Minibinder mutations against a Thiomonas sporulation related domain protein

The target was the sporulation related domain protein from Thiomonas.

Target sequence: MAEPKALGHRRVRLARTCEQVGWYVQVGAFAEDVRFERLRSRLARDGFETCKAPQTPQNLRLLLVGAYPTRERADQARMRLEKLLGSASYLRHLPTSKHAP

Starting binder sequence: QDDEDLMDQLFELLTDGNIRKRFKSKGEALAFARRAYRRAQRSKDPEYREHFAKVYRQVVAKLQ

Folding the sequences together gives this model.
């Protein structure tokens, strides 16, 4: 049976969860979806692969760029993103580990 | 984890501009940011301290 979900091509653009293990650049944290999506879509148009990390205990939407296979690659991306956005960003690894090497 | 949670809260002040949901004024948001900065500077990770300070300075500039 045909469903109106064909019109939902744009719903696939909904922020994908950050599922790949690796290094990421955190570029924002948002209490509201509209502001999250505004930055996400801008970065996607500039060719960055974005995703949403799991929400924090404070219910913030974390916007990440990645995954990168090494911390060095992520740091290079972080520097590019800081230049592009004019604002600070932060490296993190997913999944988060309590066992710091 | 606690360091990352603190960074996430500071990022909200930088990137989501709607401070009224958490704070009654810019002054209260700045007071929170200063407490977070002092807490973060106790971290033994110098890279974390440096990055936190960068975010903090931008938050202060935005909220003043």
């Amino acid at each position: 049976m045909a469903e109106p979900k064909a019109l939902g091509h744009r719903r696939v653009r909904l922020a994908r969860t950050c599922e790949q293990v690796g290094w990421y650049v955190q570029v924002g944290a948002f209490a509201e979806d509209v502001r999250f999506e505004r930055l996400r879509s801008r970065l996607a148009r500039d060719g960055f692969e974005t995703c949403k990390a799991p929400q924090t205990p404070q219910n913030l939407r974390l916007l990440l760029v990645g995954a990168y296979p090494t911390r060095e690659r992520a740091d290079q991306a972080r520097m590019r993103l800081e230049k592009l956005l004019g604002s600070a960003s932060y490296l993190r690894h997913l999944p988060t580990s309590k066992h710091a090497p | 984890q606690d360091d990352e949670d603190l960074m996430d809260q500071l990022f909200e002040l930088l990137t989501d501009g709607n401070i009224r949901k958490r704070f009654k004024s810019k002054g209260e948001a700045l007071a929170f940011a200063r407490r977070a900065y002092r807490r973060a500077q106790r971290s033994k990770d110098p890279e974390y301290r440096e990055h936190f300070a960068k975010v903090y300075r931008q938050v202060v500039a935005k909220l003043q």

All structures here were computer models, and every effect on binding was predicted from them, not measured.

Mutant 1. Computationally, the binder carrying D8->I, F11->H and D16->Y bound very unfavorably compared with the starting design. Binder D8 had hydrogen-bonded to target Q26 and formed a salt bridge with target R92. Binder F11 had rested against target V27 and A88 to Y90, while binder D16 had paired with target R35 and bonded to the A31 backbone. The mutant could not be placed reliably. Removing both acids may have been costly, but no mutation was isolated.

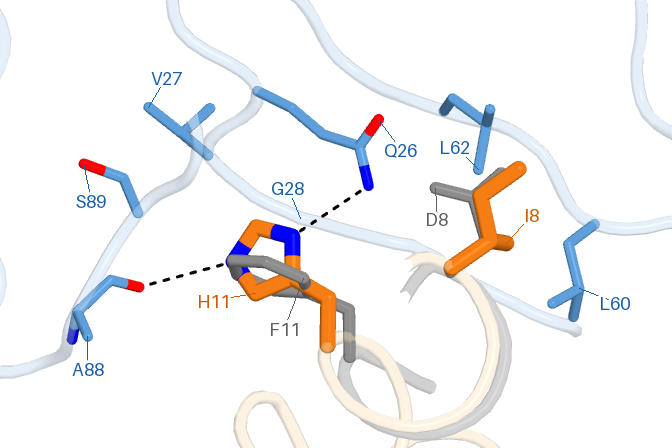
F11->H and D8->I near target Q26, V27, L62 and A88, with old side chains gray, new ones orange and target residues blue. The close-ups each come from a single predicted structure, whose polar contacts are dashed; the text follows the consensus of the predictions, so the two can differ.

Mutant 2. The E12->K variant was predicted to bind less strongly than the starting design. Binder E12, in the first helix, had leaned on target L60. No dependable complex emerged with lysine, so any explanation was tentative: a long, positively charged side chain may have suited that nonpolar neighbor poorly.

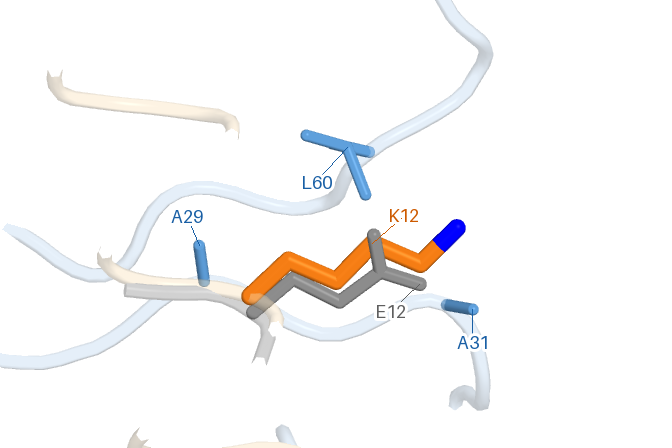
E12->K beside target A29, A31 and L60.

Mutant 3. Swapping in M7->D, F11->L and L14->E left a much weaker predicted binder than the starting design. Binder M7 and F11 had both touched target Y90, and binder L14 had grazed target S87 and A88. The mutant's position on the target was uncertain. Exchanging a ring for leucine and putting acids on this hydrophobic face of the helix could each have contributed.

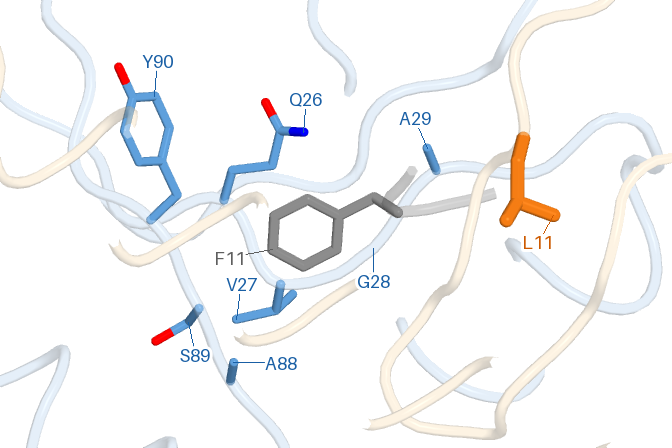
F11->L near target V27, A88 and Y90, with the mutant overlaid on the earlier design's pose.

Mutant 4. In the models, the binder carrying M7->L, F11->H and N18->D bound favorably compared with the starting design. Binder L7 kept methionine's contact with target Y90, while binder D18 gave up a hydrogen bond to target E32 and only brushed target R35. Binder H11 still lay against target V27 and Y90, but also met G28 and hydrogen-bonded to Q26 and the A88 backbone. A ring that could also make polar bonds plausibly suited these strand edges, although the credit could not be divided. All three mutations were carried forward.

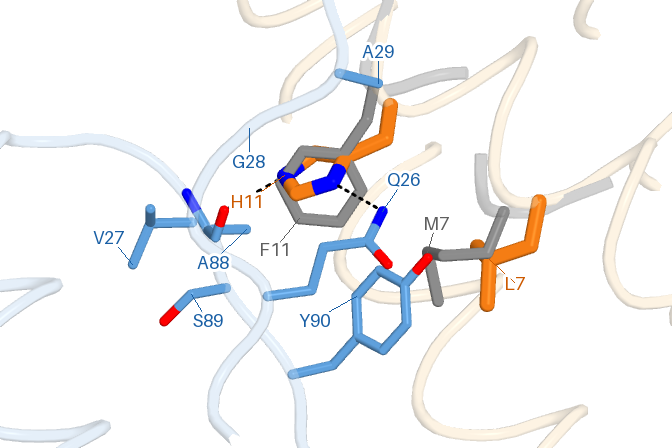
F11->H and M7->L near target Q26, G28, A88 and Y90.

Mutant 5. The K54->R variant was predicted to bind about as strongly as the best design so far, mutant 4. In the binder's fourth helix, both side chains formed a salt bridge with target E82 and sat near the like charge of target R78. Arginine traded contact with target A88 for a hydrogen bond to the S89 backbone, apparently an even exchange. K54 was retained.

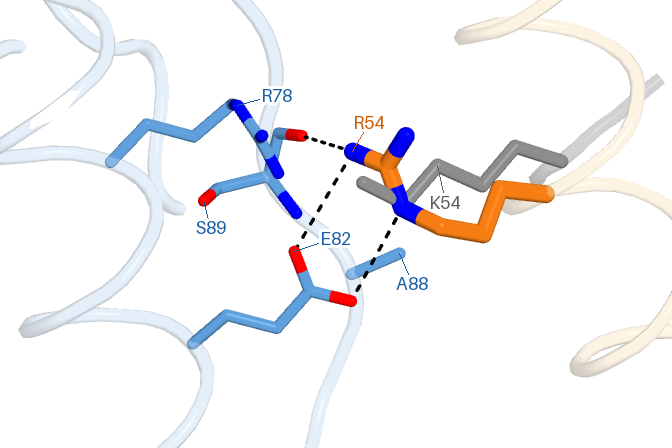
K54->R among target R78, E82, A88 and S89.

Mutant 6. Introducing H11->Q made for a weaker predicted binder than mutant 4. Glutamine still hydrogen-bonded to target Q26 and touched G28, but lost histidine's contacts with target V27 and Y90 and its bond to the A88 backbone. Polarity alone seemed insufficient without the flat ring.

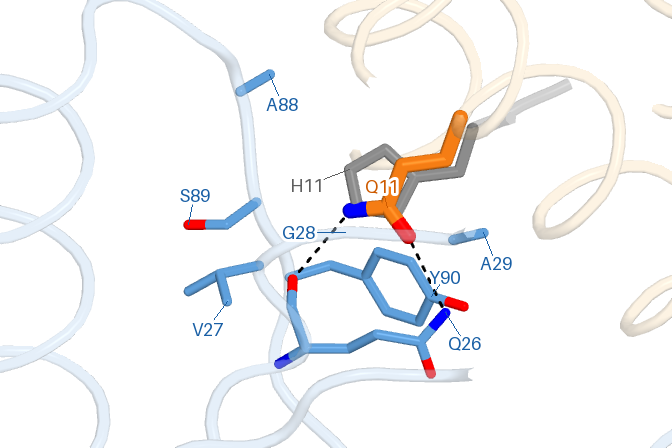
H11->Q near target Q26, V27, A88 and Y90.

Mutant 7. By computation, the binder carrying H11->N, E47->R and Q58->K bound very unfavorably compared with mutant 4, and no trustworthy arrangement was found. Besides removing the histidine ring, the mutations put a positive charge where binder E47 had paired with target R71, and replaced binder Q58, which had bonded to the target's A88 backbone. Any of these could have mattered.

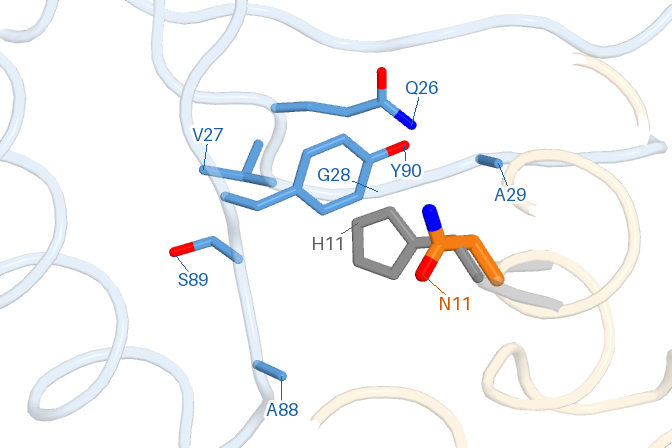
H11->N near target Q26, A88 and Y90, superimposed on the earlier design's pose.

Mutant 8. The variant with D8->E, H11->W and E12->L was expected to bind far less strongly than mutant 4. Binder D8 had linked target Q26, Y90 and R92, with binder H11 fitted alongside and binder E12 against target A29 and L60. The new contacts could not be determined with confidence. The longer acid and larger ring may have crowded this stretch, though neither was tested alone.

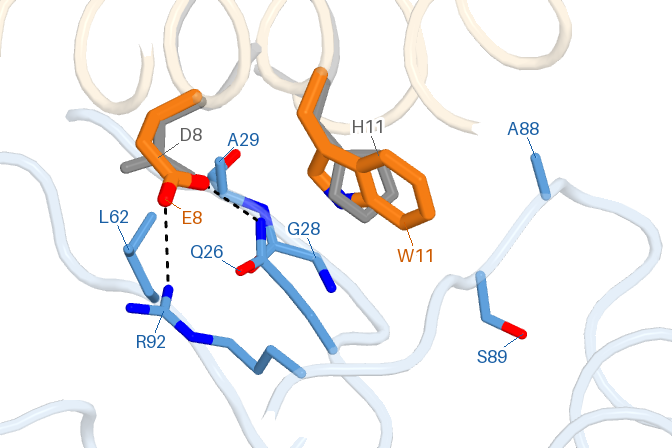
H11->W and D8->E near target Q26, L62, A88 and R92.

Mutant 9. Swapping in E12->A left a much stronger predicted binder than mutant 4. Alanine touched the same target residues, A29 and L60, without bringing a charge to them. Elsewhere, binder D18 and D45 gained salt bridges to target R35 and R71 respectively, and binder I19 reached target A31. Binder L7 lost target Y90, and binder K21 lost its salt bridge to target E32. The small methyl group probably let the helix settle more snugly. This became the best design so far.

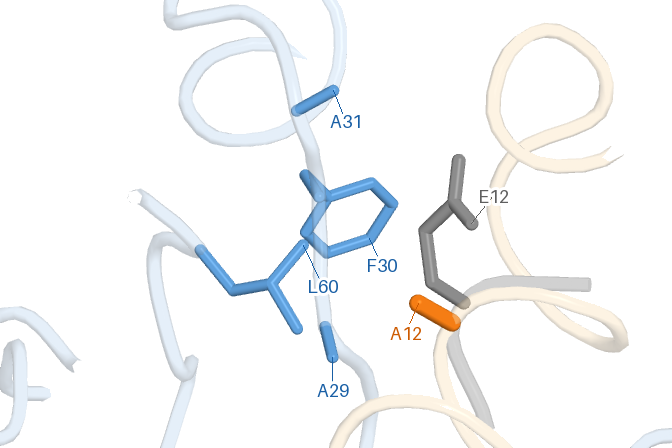
E12->A beside target A29, F30, A31 and L60.

Mutant 10. Computationally, the binder carrying A12->M bound unfavorably compared with mutant 9. Methionine also met target A29 and L60, but the salt bridge from binder E4 to target R92 disappeared, even as binder K21 regained target E32. Together with the glutamate and lysine results, this suggested that the site preferred a small side chain, not merely an uncharged one.

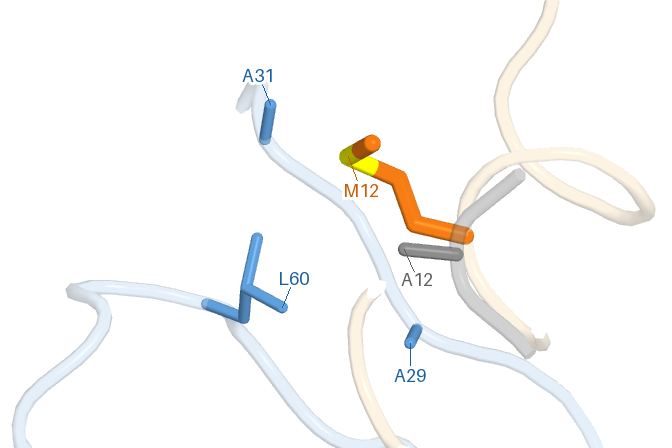
A12->M beside target A29, A31 and L60.

Mutant 11. The D5->L variant was predicted to bind about as strongly as mutant 9. Both side chains, near the start of the binder's first helix, lay against the target's P57 and Q58 loop. That contact seemed indifferent to the choice between acid and hydrocarbon, and D5 stayed.

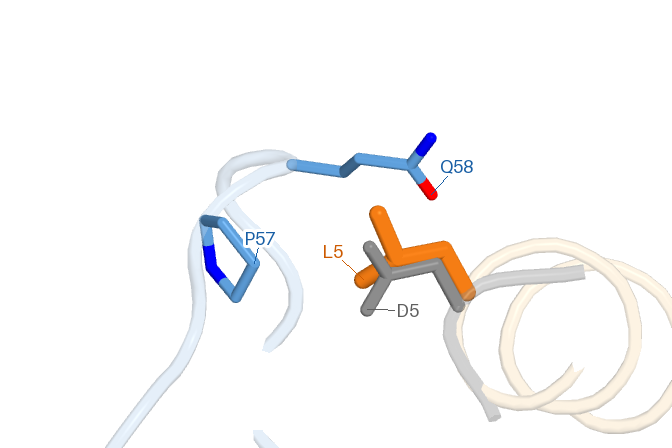
D5->L against target P57 and Q58.

Mutant 12. Introducing D8->L, E47->H and H51->F gave a weaker predicted binder than mutant 9. Binder L8 touched target T56, P57 and L62 but could not reproduce aspartate's bonds to Q26, Y90 and R92. Binder H47 replaced a salt bridge to target R71 with a hydrogen bond. Binder F51 lay along target A88 to Y90, without histidine's hydrogen bond to R78. The added nonpolar contact evidently did not repay the polar losses.

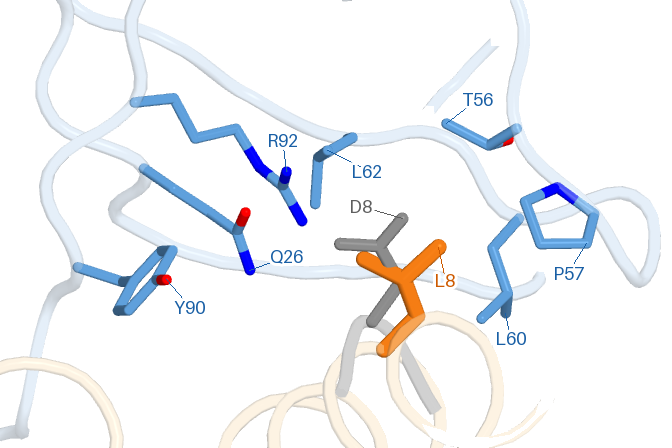
D8->L among target Q26, P57, L62, Y90 and R92.

Mutant 13. In the models, the binder carrying D8->L, Y37->H and F52->M bound very unfavorably compared with mutant 9. Binder L8 again lacked the aspartate's polar bonds, and binder M52 lost phenylalanine's contact with target Y90. Binder position 37, in the third helix, had no stable contact with the target before or after, so any effect there was presumably indirect. The individual costs remained unresolved.

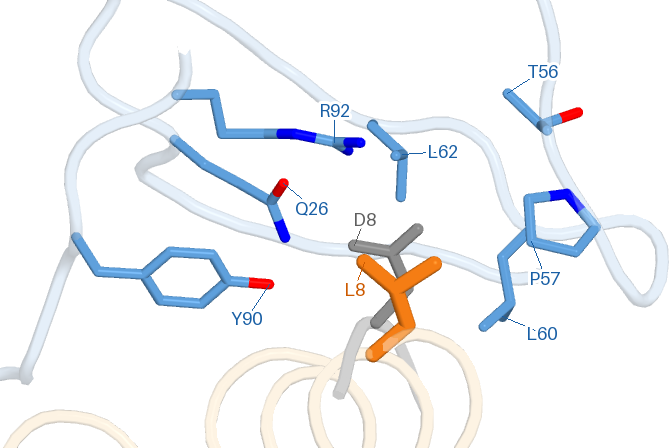
D8->L near target Q26, P57, L62 and R92.

Mutant 14. The variant with H11->Q, A12->E and F52->M was predicted to bind far less strongly than mutant 9. Binder Q11 hydrogen-bonded to target Q26 and the A88 backbone, but neither it nor binder M52 kept contact with target Y90. Binder E12 returned a charge to target A29 and L60, and binder D8 lost its salt bridge to target R92. Q11 and E12 had each fared worse in earlier single comparisons, so the penalties may have accumulated.

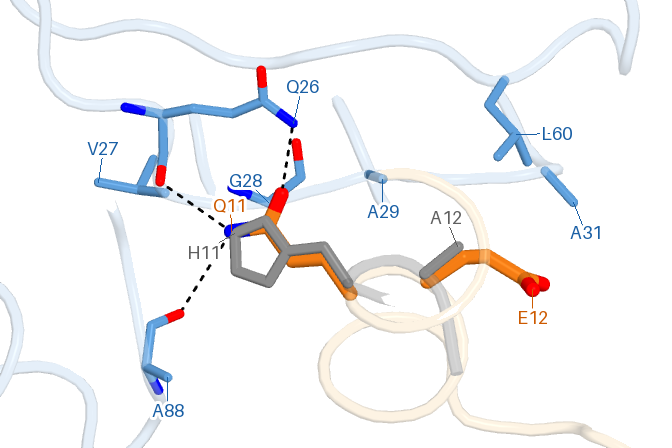
H11->Q and A12->E near target Q26, A29, L60 and A88.

Mutant 15. Swapping in D8->L alone left a weaker predicted binder than mutant 9. Leucine kept only the contact with target L62, giving up the hydrogen bonds to Q26 and Y90 and the salt bridge to R92. This isolated a cost at binder position 8 and suggested that its polar partners mattered more than its hydrophobic neighbor.

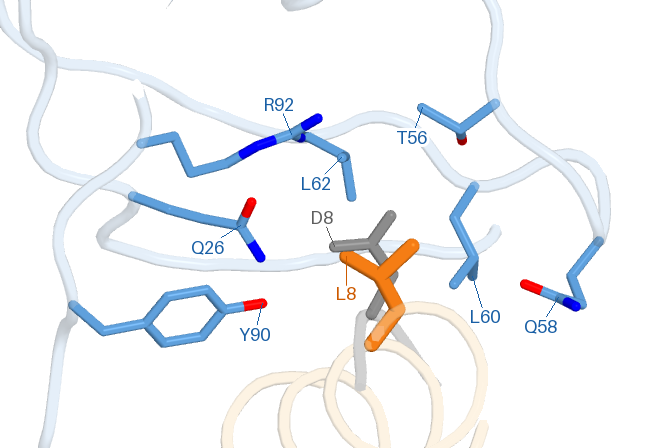
D8->L beside target Q26, L62, Y90 and R92.

Mutant 16. By computation, the binder carrying H51->F bound very unfavorably compared with mutant 9. Phenylalanine left target R78, to which histidine had hydrogen-bonded, and lay against target A88 to Y90. Binder D45 also lost target R71, and binder F52 lost target Y90. Histidine's ability to bond to the arginine was probably important. The contacts did not explain why mutant 12, which included this mutation, had suffered less.

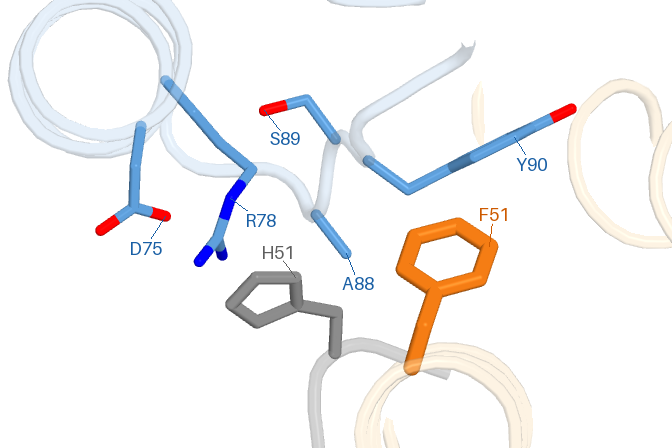
H51->F near target R78, A88, S89 and Y90.

Mutant 17. The F52->W variant was expected to bind far less strongly than mutant 9. Tryptophan still touched target Y90, but binder V55 lost target A88 and binder D45 lost its salt bridge to target R71. The larger ring may have displaced the fourth helix, although these changes only partly accounted for so large a drop.

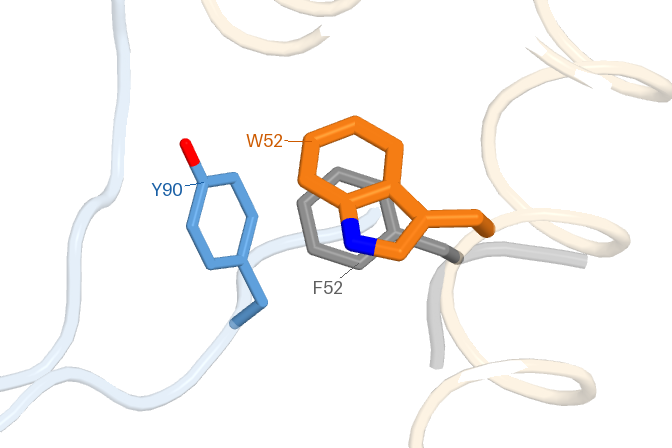
F52->W against target Y90.

Mutant 18. Introducing D16->Y, I19->F and H51->Y produced a much weaker predicted binder than mutant 9. Binder Y16 only skimmed target R35, forfeiting the salt bridge, the contact with F30 and the bond to the A31 backbone. Binder F19 lost isoleucine's contact with target A31. Binder Y51 met target Y90 and L91 but, like phenylalanine, missed R78. Each aromatic replacement gave up an existing interaction, so none could be singled out.

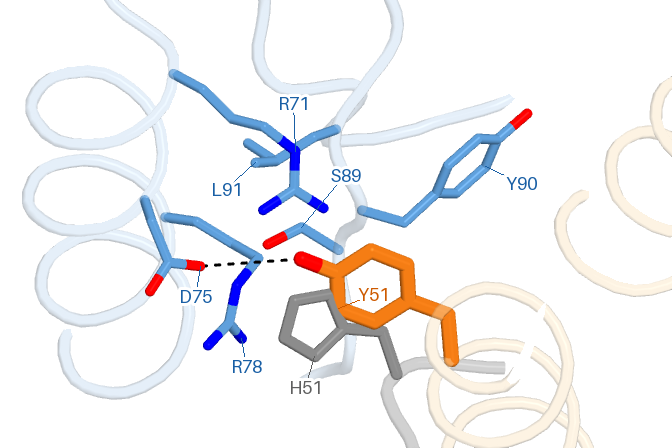
H51->Y near target R78, Y90 and L91.

Mutant 19. Computationally, the binder carrying E4->R, D18->P and K54->H bound unfavorably compared with mutant 9. Binder E4 and D18 had formed salt bridges with target R92 and R35 respectively, and their replacements made only glancing contact. Binder H54 hydrogen-bonded to target E82 in place of lysine's salt bridge, and binder D16 also lost R35. Poorer charge pairing was a likely cause.

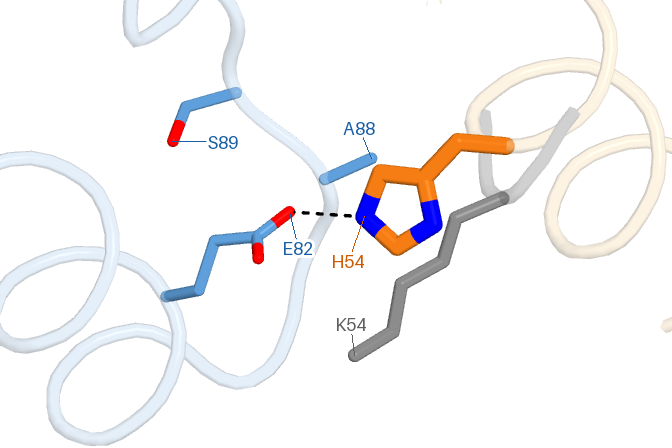
K54->H beside target E82, A88 and S89.

The best design overall was mutant 9, carrying M7->L, F11->H, E12->A and N18->D. Its interface was modelled with confidence, and it was predicted to bind much more strongly than the starting design.

Final binder sequence: QDDEDLLDQLHALLTDGDIRKRFKSKGEALAFARRAYRRAQRSKDPEYREHFAKVYRQVVAKLQ

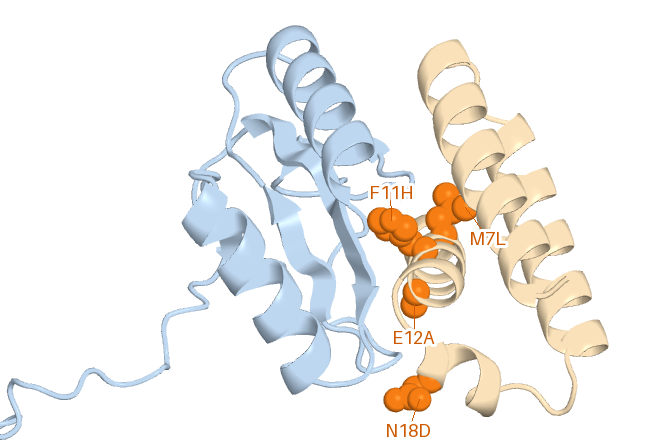
The whole final complex, with the target pale blue, the binder pale orange and side chains that differ from the start as orange spheres.

Against this target, the predictions favored a closely fitting first helix with specific polar groups. Binder position 8 did best with aspartate, joining target Q26, Y90 and R92. Position 11 suited histidine, a compact ring able to hydrogen-bond to target Q26 and the A88 backbone. Position 12 called for a small side chain, alanine, against target A29 and L60. In the fourth helix, the models preferred histidine at 51 for target R78 and phenylalanine at 52 for target Y90. Position 54 accepted lysine or arginine opposite target E82, and position 5 tolerated leucine.

Binder acids at 4, 16, 18, 45 and 47 faced the target's R92, R35 and R71, while binder T15 and Q58 bonded to the target backbone, though none of these was tested alone. The predictions argued against long side chains at binder position 12, glutamine at 11, tryptophan at 52, and trading the polar bonds at 8 or 51 for hydrophobic contact.